Reading antibody mutations against a Streptomyces oxidoreductase

The target is an oxidoreductase from Streptomyces, or possibly one domain of it: MIGQSEETAMTYRAYRRCPNCGDTMQDFRELEGDAEKAAAEEALRPVLEGHPFVAKDYHRCARPGCRRIQRKDHWRTGATLPEEY

The starting antibody Fv, numbered sequentially along each chain, is: VH: EVQLVESGGGLVQPGGSLRLSCAASGFTINKYRINWVRQAPGKGLEWVGEIFGKIAGGTTHYAESVKGRFTISRDDSKNSLYLQMNSLKTEDTAVYYCARLNLVYDEVNKEWITDAPWGQGTTVTVSS VL: DIVMTQTPLSLSVTPGQPASISCKSSQSLLDDDGDSYLNWVLQKPGQSPQRLIYEASNRYSGVPDRFSGSGSGTDFTLKISRVEAEDVGVYYCMQDIGRTTFGQGTKLEIK

Co-folded model of the target and the binder:
């Protein structure tokens, strides 16, 4: 499956459905840095439903200007980062 | 009621310019990916270009046949999009539609929003 | 760029009889959940296109259940179980996994 397992030897990349980009398939990247991870946790809080946030379970749409973050294994579970990110 | 309405079509000579408008009502146009699609007389549907919603950076993309000549822009204060068409050619003669082609997933209510309008179209004729 | 190929390009059907339209894509339309990004639209004479089917098999609200879509990946079918006079028009498949592309259209006429 596209986007699986490339994290072990190379820069992480996955090709996934992005709701923010009109449901087109987009490249996704790992969350980067403490600020982005903290913003992601806060944005995801409504969909975490009490489960702990694990940053490596999520990735961000790499299309310029898109702020979508979602689960690596479930694209429907996601949120949008604030505009400054 | 969710609507898209195109306007601004007309008769223009080759090499001329024309600006089409796409006005939205019942929804906020800058939240959605909107496409321009055209249909030449007696022909099928042809994708012309798109503008992404602000949530996705508001970027634009174009079919190769119009790239460099057509520009899509947005005016949030008028809840409208525009298609600026320059250096028009006879093969650009068509009915032009703006449309929200894809579904939108509502993460809060966990359901698809399936009300996705096509406009009624506006006719552009490029003829000597 | 994903090429969408429809067959037949025209179809003449006696009212009450079934109709079937095929759409093939040059690349897989599957997403990572196994859903296919295949849509069907109908353009009735003198009207703008209207939506029939999304994700290969789901009917839009208001679409009669005599319309059904099937298929996955690269091969898709739209069926009308019993054609009615109001079904006349041109049917297009389209995909939006990437840049939107359309099939050539299938003109449905009443015989």

All structures and outcomes here come from computation, and none is a laboratory measurement.

What happens when VH F52H puts histidine in place of a phenylalanine in CDR-H2?

Result: Predicted affinity decreases, and the starting design remains the incumbent, the best so far. VH F52 rests against target C21 and R63, whereas the variant has no reliable modelled placement. A smaller, more polar ring may be a poorer match for the cysteine and the arginine's hydrocarbon stem.

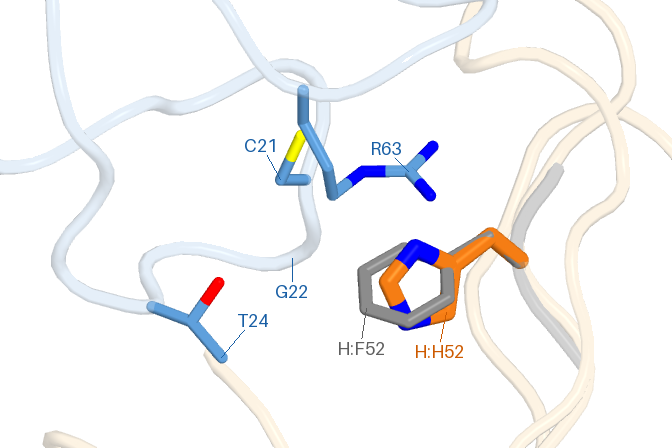
VH F52H is overlaid on the incumbent's pose near target C21 and R63, with the old side chain gray, the new one orange and target residues blue. The close-ups each come from a single predicted structure, whose polar contacts are dashed; the text goes by what most predictions agree on, which may be fewer bonds.

How does VH A56G, which removes a methyl group from the same loop, compare?

Result: It is disfavored by the calculation. VH A56 touches target C21 and C66, and its backbone hydrogen-bonds to target R63. The variant's position is uncertain, but glycine plausibly gives up that packing and loosens the backbone.

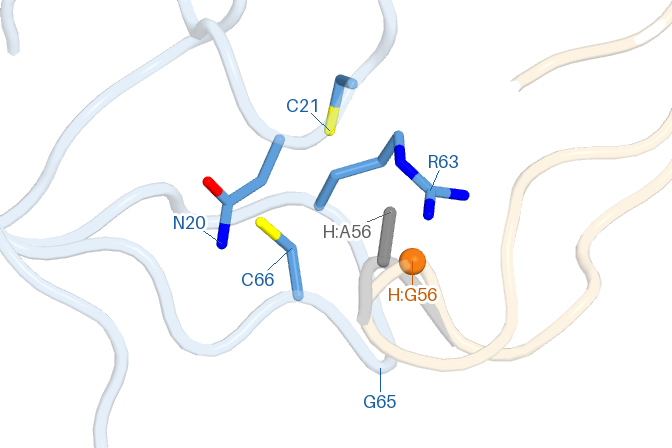
VH A56G is superimposed on the incumbent's pose beside target C21, R63 and C66.

What does lengthening an acidic side chain in CDR-L1, through VL D33E, do?

Result: Predicted affinity is about the same, so the incumbent stays. VL D33 hydrogen-bonds to target W75. Glutamate packs against target H74 and W75, hydrogen-bonds to H74 and the W75 backbone, and forms a salt bridge with R76. VH Y105 also gains contact with target W75. A busier interface need not bring stronger predicted binding.

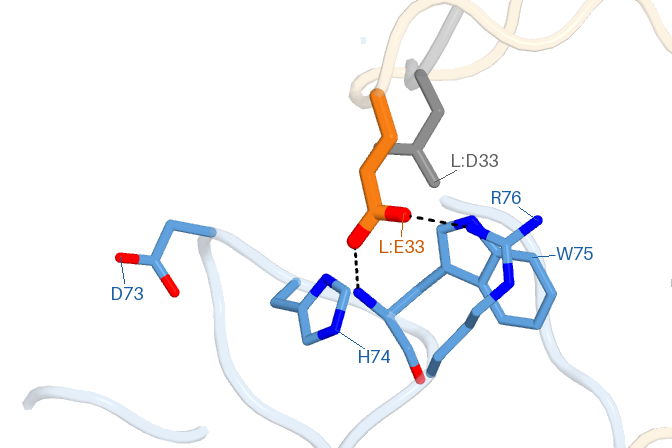
VL D33E is shown with target H74, W75 and R76.

How does VH R33N/F52W fare, with a shorter residue in CDR-H1 and a larger ring in CDR-H2?

Result: The pair is expected to hurt. In the incumbent, VH R33 lies against target G22 and T24, next to the C21 that VH F52 touches. The variant cannot be placed with confidence. Asparagine may fall short or tryptophan may crowd the site, and their effects cannot be separated.

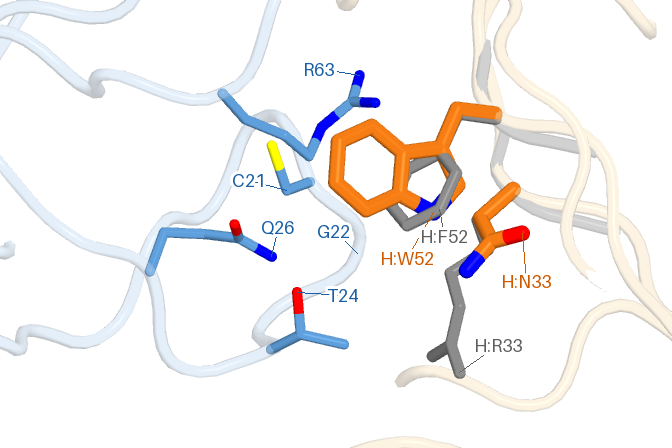
VH R33N/F52W is laid onto the incumbent's pose near target C21, G22, T24 and R63.

What if VH F52W is instead combined with VL D31G in CDR-L1?

Result: This is predicted to weaken binding, and no dependable complex emerges. VL D31 packs against target R17 and forms a salt bridge with it, which glycine cannot do. Both variants carrying VH W52 lose, but neither tests it alone.

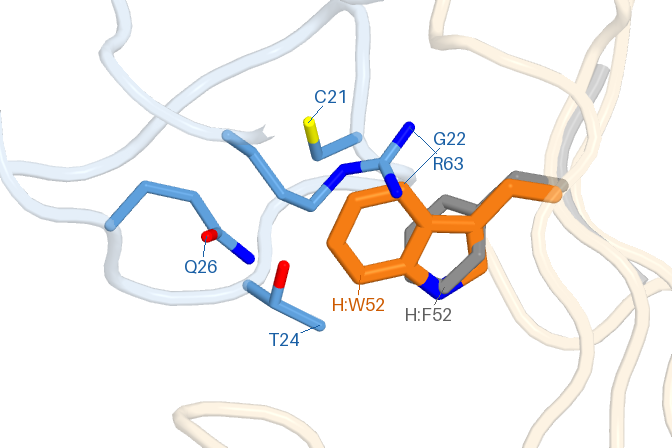
VH F52W is overlaid on the incumbent's pose beside target C21, T24 and R63.

What follows from VH K54Y/K110H, which replaces lysines in CDR-H2 and CDR-H3 with rings?

Result: The calculation disfavors it. VH K54 has no persistent target contact, and VH K110 only grazes target E49. With the variant's placement unresolved, the contacts do not explain the loss.

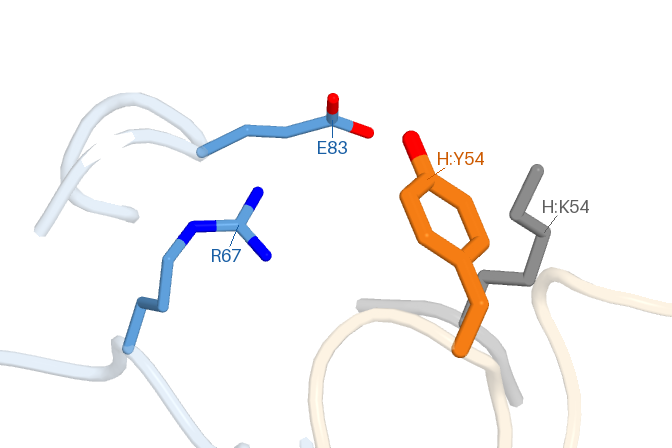
VH K54Y is superimposed on the incumbent's pose with target R67 and E83.

Where does VH N102A in CDR-H3, together with VL Y37W/A56V in CDR-L1 and CDR-L2, rank?

Result: Predicted affinity decreases. VH N102 hydrogen-bonds to the backbone of target G22. VL Y37 packs against target R17 and D23, hydrogen-bonding to the former and to the latter's backbone, while VL A56 makes no lasting contact. The new arrangement is uncertain. Removing the amide and hydroxyl could cost those bonds, though no single mutation can be blamed.

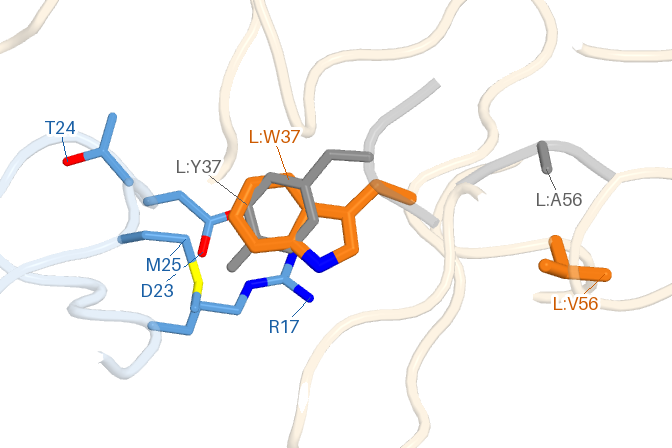
VL Y37W/A56V appears with target R17, D23, T24 and M25.

What is the effect of VH G57Q in CDR-H2 alongside VL D32M in CDR-L1?

Result: Together they are expected to hurt. VH G57 shares a backbone hydrogen bond with target G65, and VL D32 forms a salt bridge with target R16. The variant yields no trustworthy pose. Methionine lacks the charge for that bridge, and glutamine may disturb a loop shape that glycine allows.

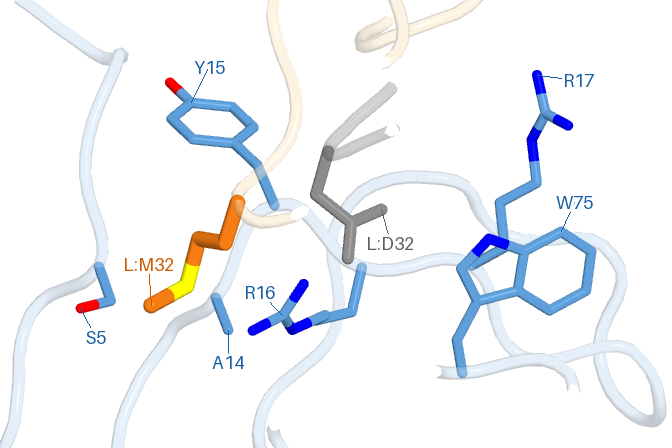
VL D32M is shown with target R16, R17 and W75.

How does VH R33Q/K54A, removing positive charges from CDR-H1 and CDR-H2, compare?

Result: It is predicted to weaken binding, leaving the starting design as the incumbent. Glutamine may not reproduce the packing of VH R33 on target G22 and T24, but the modelled complex is too uncertain to tell. Losing VH K54 could also matter, despite its lack of a steady partner.

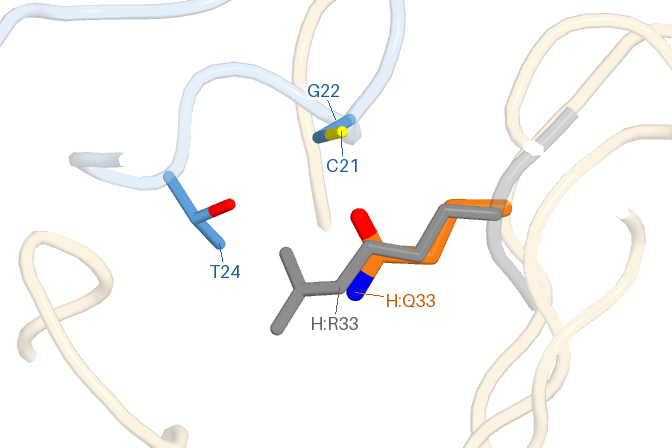
VH R33Q is laid onto the incumbent's pose near target C21, G22 and T24.

What happens when VH L103R puts a positive charge into CDR-H3?

Result: Predicted affinity increases, and this variant becomes the incumbent. The leucine only brushes target D23, while the arginine sits near the similarly charged target R17. VH Y105 gains packing on target W75, but VH A56 loses its backbone bond to target R63, and VL E55 comes close to the likewise acidic target D23. Arginine might benefit from longer-range attraction to that aspartate, but these mixed contacts do not clearly explain the gain.

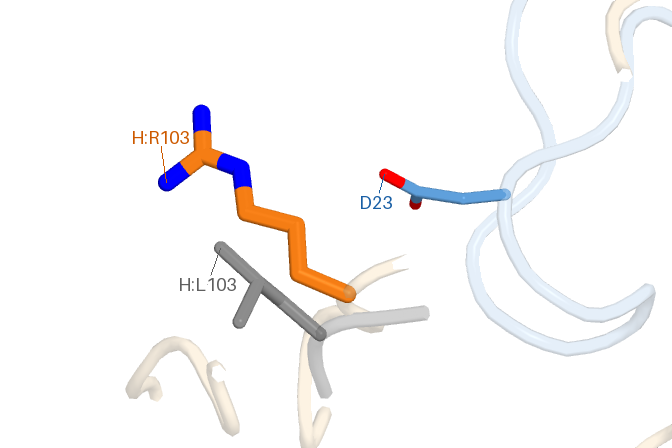
VH L103R is drawn beside target D23.

With VH R103 carried forward, what do VH N102G in CDR-H3 and VL I97L in CDR-L3 do?

Result: The combination is disfavored by the calculation. VH N102 has no stable target contact in this incumbent, nor does the glycine replacing it. VL L97 keeps the isoleucine's packing and backbone hydrogen bond with target M25. Elsewhere, VL D31 gains packing on target R17, VL Y37 gains a hydrogen bond to target D23, and VL E55 no longer sits close to that aspartate. These changes do not account for the loss; a more flexible CDR-H3 is one possibility.

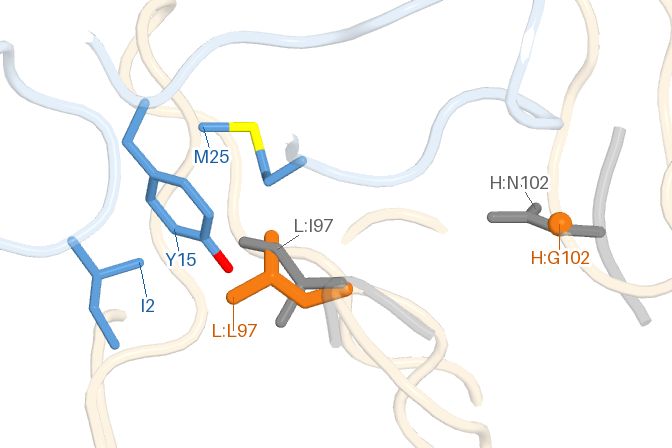
VL I97L and VH N102G appear with target I2, Y15 and M25.

How does exchanging a CDR-H3 aromatic ring for a charged chain, VH Y105R, turn out?

Result: The mutation is expected to hurt. VH Y105 lies against target W75, whereas arginine finds no consistent partner. VL D31 also loses packing on target M25, although the close approach of VH R103 to target R17 disappears. A ring probably suits target W75 better than a positive charge does, especially with target R76 next door.

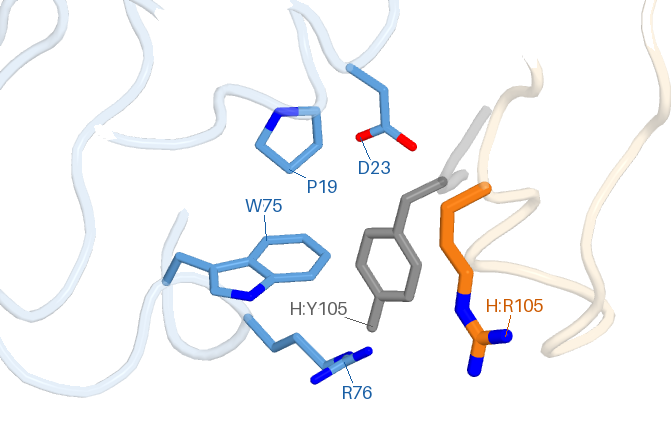
VH Y105R is shown with target P19, D23, W75 and R76.

What comes of changing CDR-H2, CDR-H3 and CDR-L1 together, with VH T59R/E107M and VL D33I?

Result: Predicted affinity decreases sharply, and the variant has no credible placement. Hydrophobic side chains replace VH E107, which forms a salt bridge with target R68, and VL D33, which hydrogen-bonds to target W75. VH T59 only skims target R63 and P64, where an arginine could meet repulsion. Each mutation makes the antibody more positive against an arginine-rich surface, a plausible shared cause.

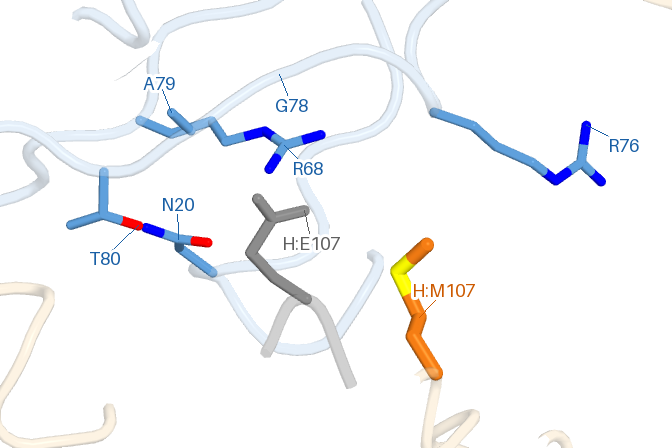
VH E107M is overlaid on the incumbent's pose near target R68, R76 and A79.

What does neutralizing a CDR-L3 aspartate with VL D96N do?

Result: It is favored by the calculation and joins VH L103R in the incumbent. Both old and new residues make only glancing contact with target T24. Elsewhere, VH A56 regains its backbone bond to target R63, and VL D32 gains packing on target W75 and a hydrogen bond to the target R17 backbone. VH R103 no longer lies close to target R17. Against this, VH A56 loses contact with target C66, and VL E55 loses its salt bridge to target R17. The benefit therefore seems indirect, perhaps through a shift in how the loops settle.

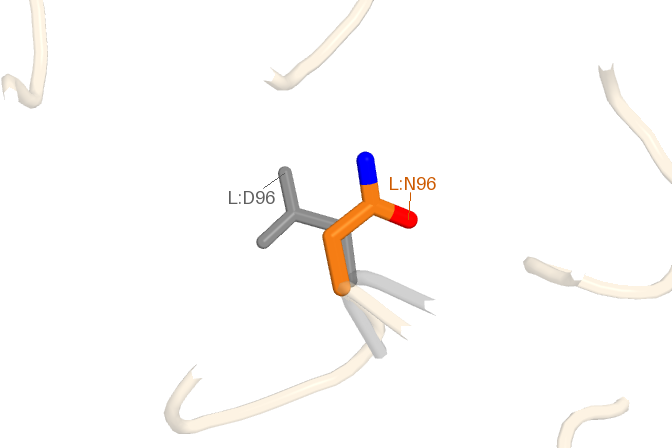
VL D96N is shown with no target residue near enough to draw.

How do VH R33K/T59N in CDR-H1 and CDR-H2 and VL G98A in CDR-L3 perform together?

Result: They are predicted to strengthen binding, and all enter the incumbent. VH R33's packing on target T24 gives way to faint lysine contacts with target C21, G22 and T24. VH T59 hydrogen-bonds to target R63 in the outgoing incumbent, while asparagine merely brushes R63 and P64. VL position 98 grazes target T24 either way, and VL Y37 loses packing on target D23. These thinner contacts leave the gain unexplained. Lysine keeps the charge that asparagine and glutamine lack at VH position 33, but no variant isolates that effect.

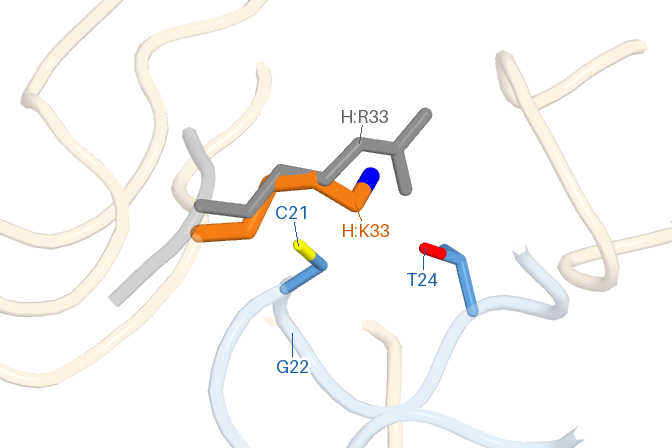
VH R33K appears beside target C21, G22 and T24.

What happens when VH V104H in CDR-H3 is paired with VL A98G, restoring the CDR-L3 glycine?

Result: Predicted affinity increases, and the variant becomes the incumbent. VH V104 makes only light contact with target P19, G22 and D23, whereas histidine hydrogen-bonds to D23. VL position 98 remains at the fringe of target T24. A donor facing the aspartate is a reasonable explanation, although the reversion may also contribute.

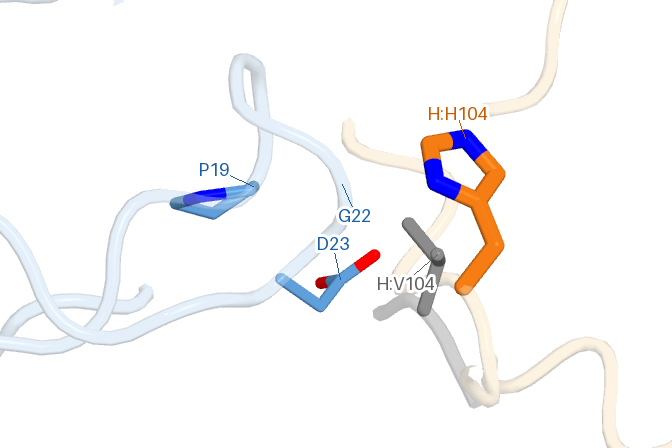
VH V104H is drawn with target P19, G22 and D23.

The overall best design carries VH R33K/T59N/L103R/V104H and VL D96N. It has a confidently modelled interface and is strongly favored over the start by the calculation: VH: EVQLVESGGGLVQPGGSLRLSCAASGFTINKYKINWVRQAPGKGLEWVGEIFGKIAGGNTHYAESVKGRFTISRDDSKNSLYLQMNSLKTEDTAVYYCARLNRHYDEVNKEWITDAPWGQGTTVTVSS VL: DIVMTQTPLSLSVTPGQPASISCKSSQSLLDDDGDSYLNWVLQKPGQSPQRLIYEASNRYSGVPDRFSGSGSGTDFTLKISRVEAEDVGVYYCMQNIGRTTFGQGTKLEIK

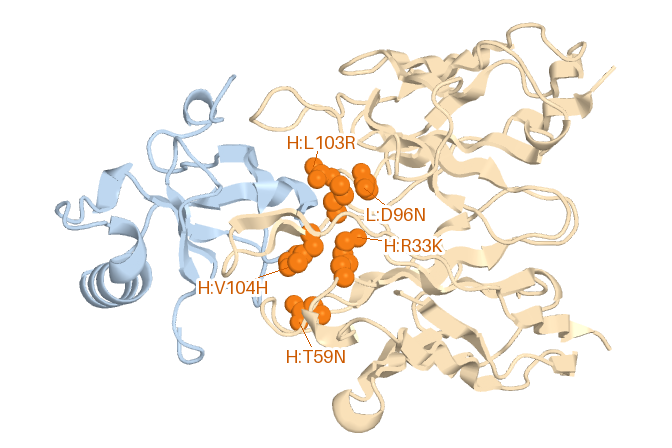
The final complex shows the target in pale blue and the antibody in pale orange, with side chains that differ from the start as orange spheres.

Against this target, the predictions favor acidic side chains facing its arginines: VL D31 at target R17, VH E107 at target R68, and VL D33, where glutamate does about as well, at target R76. They also favor aromatic packing, with VH F52 on target C21 and R63 and VH Y105 on target W75 and R76. VH A56 keeps a methyl group against target C21, VL Y37 supplies a ring and hydroxyl near target R17, and VL I97 meets target M25. VH I55 and W112 add packing but are never varied.

Along target G22 and D23, the favored design offers hydrogen-bond donors at VH N102 and H104. The calculation also prefers arginine at VH 103 and neutral asparagine at VL 96, for reasons the contacts leave unclear, and possibly a positive charge at VH 33. The predictions argue against histidine at VH 52, glycine at VH 56 and arginine at VH 105 and, on evidence from combined mutations only, against removing the acids that face the target's arginines.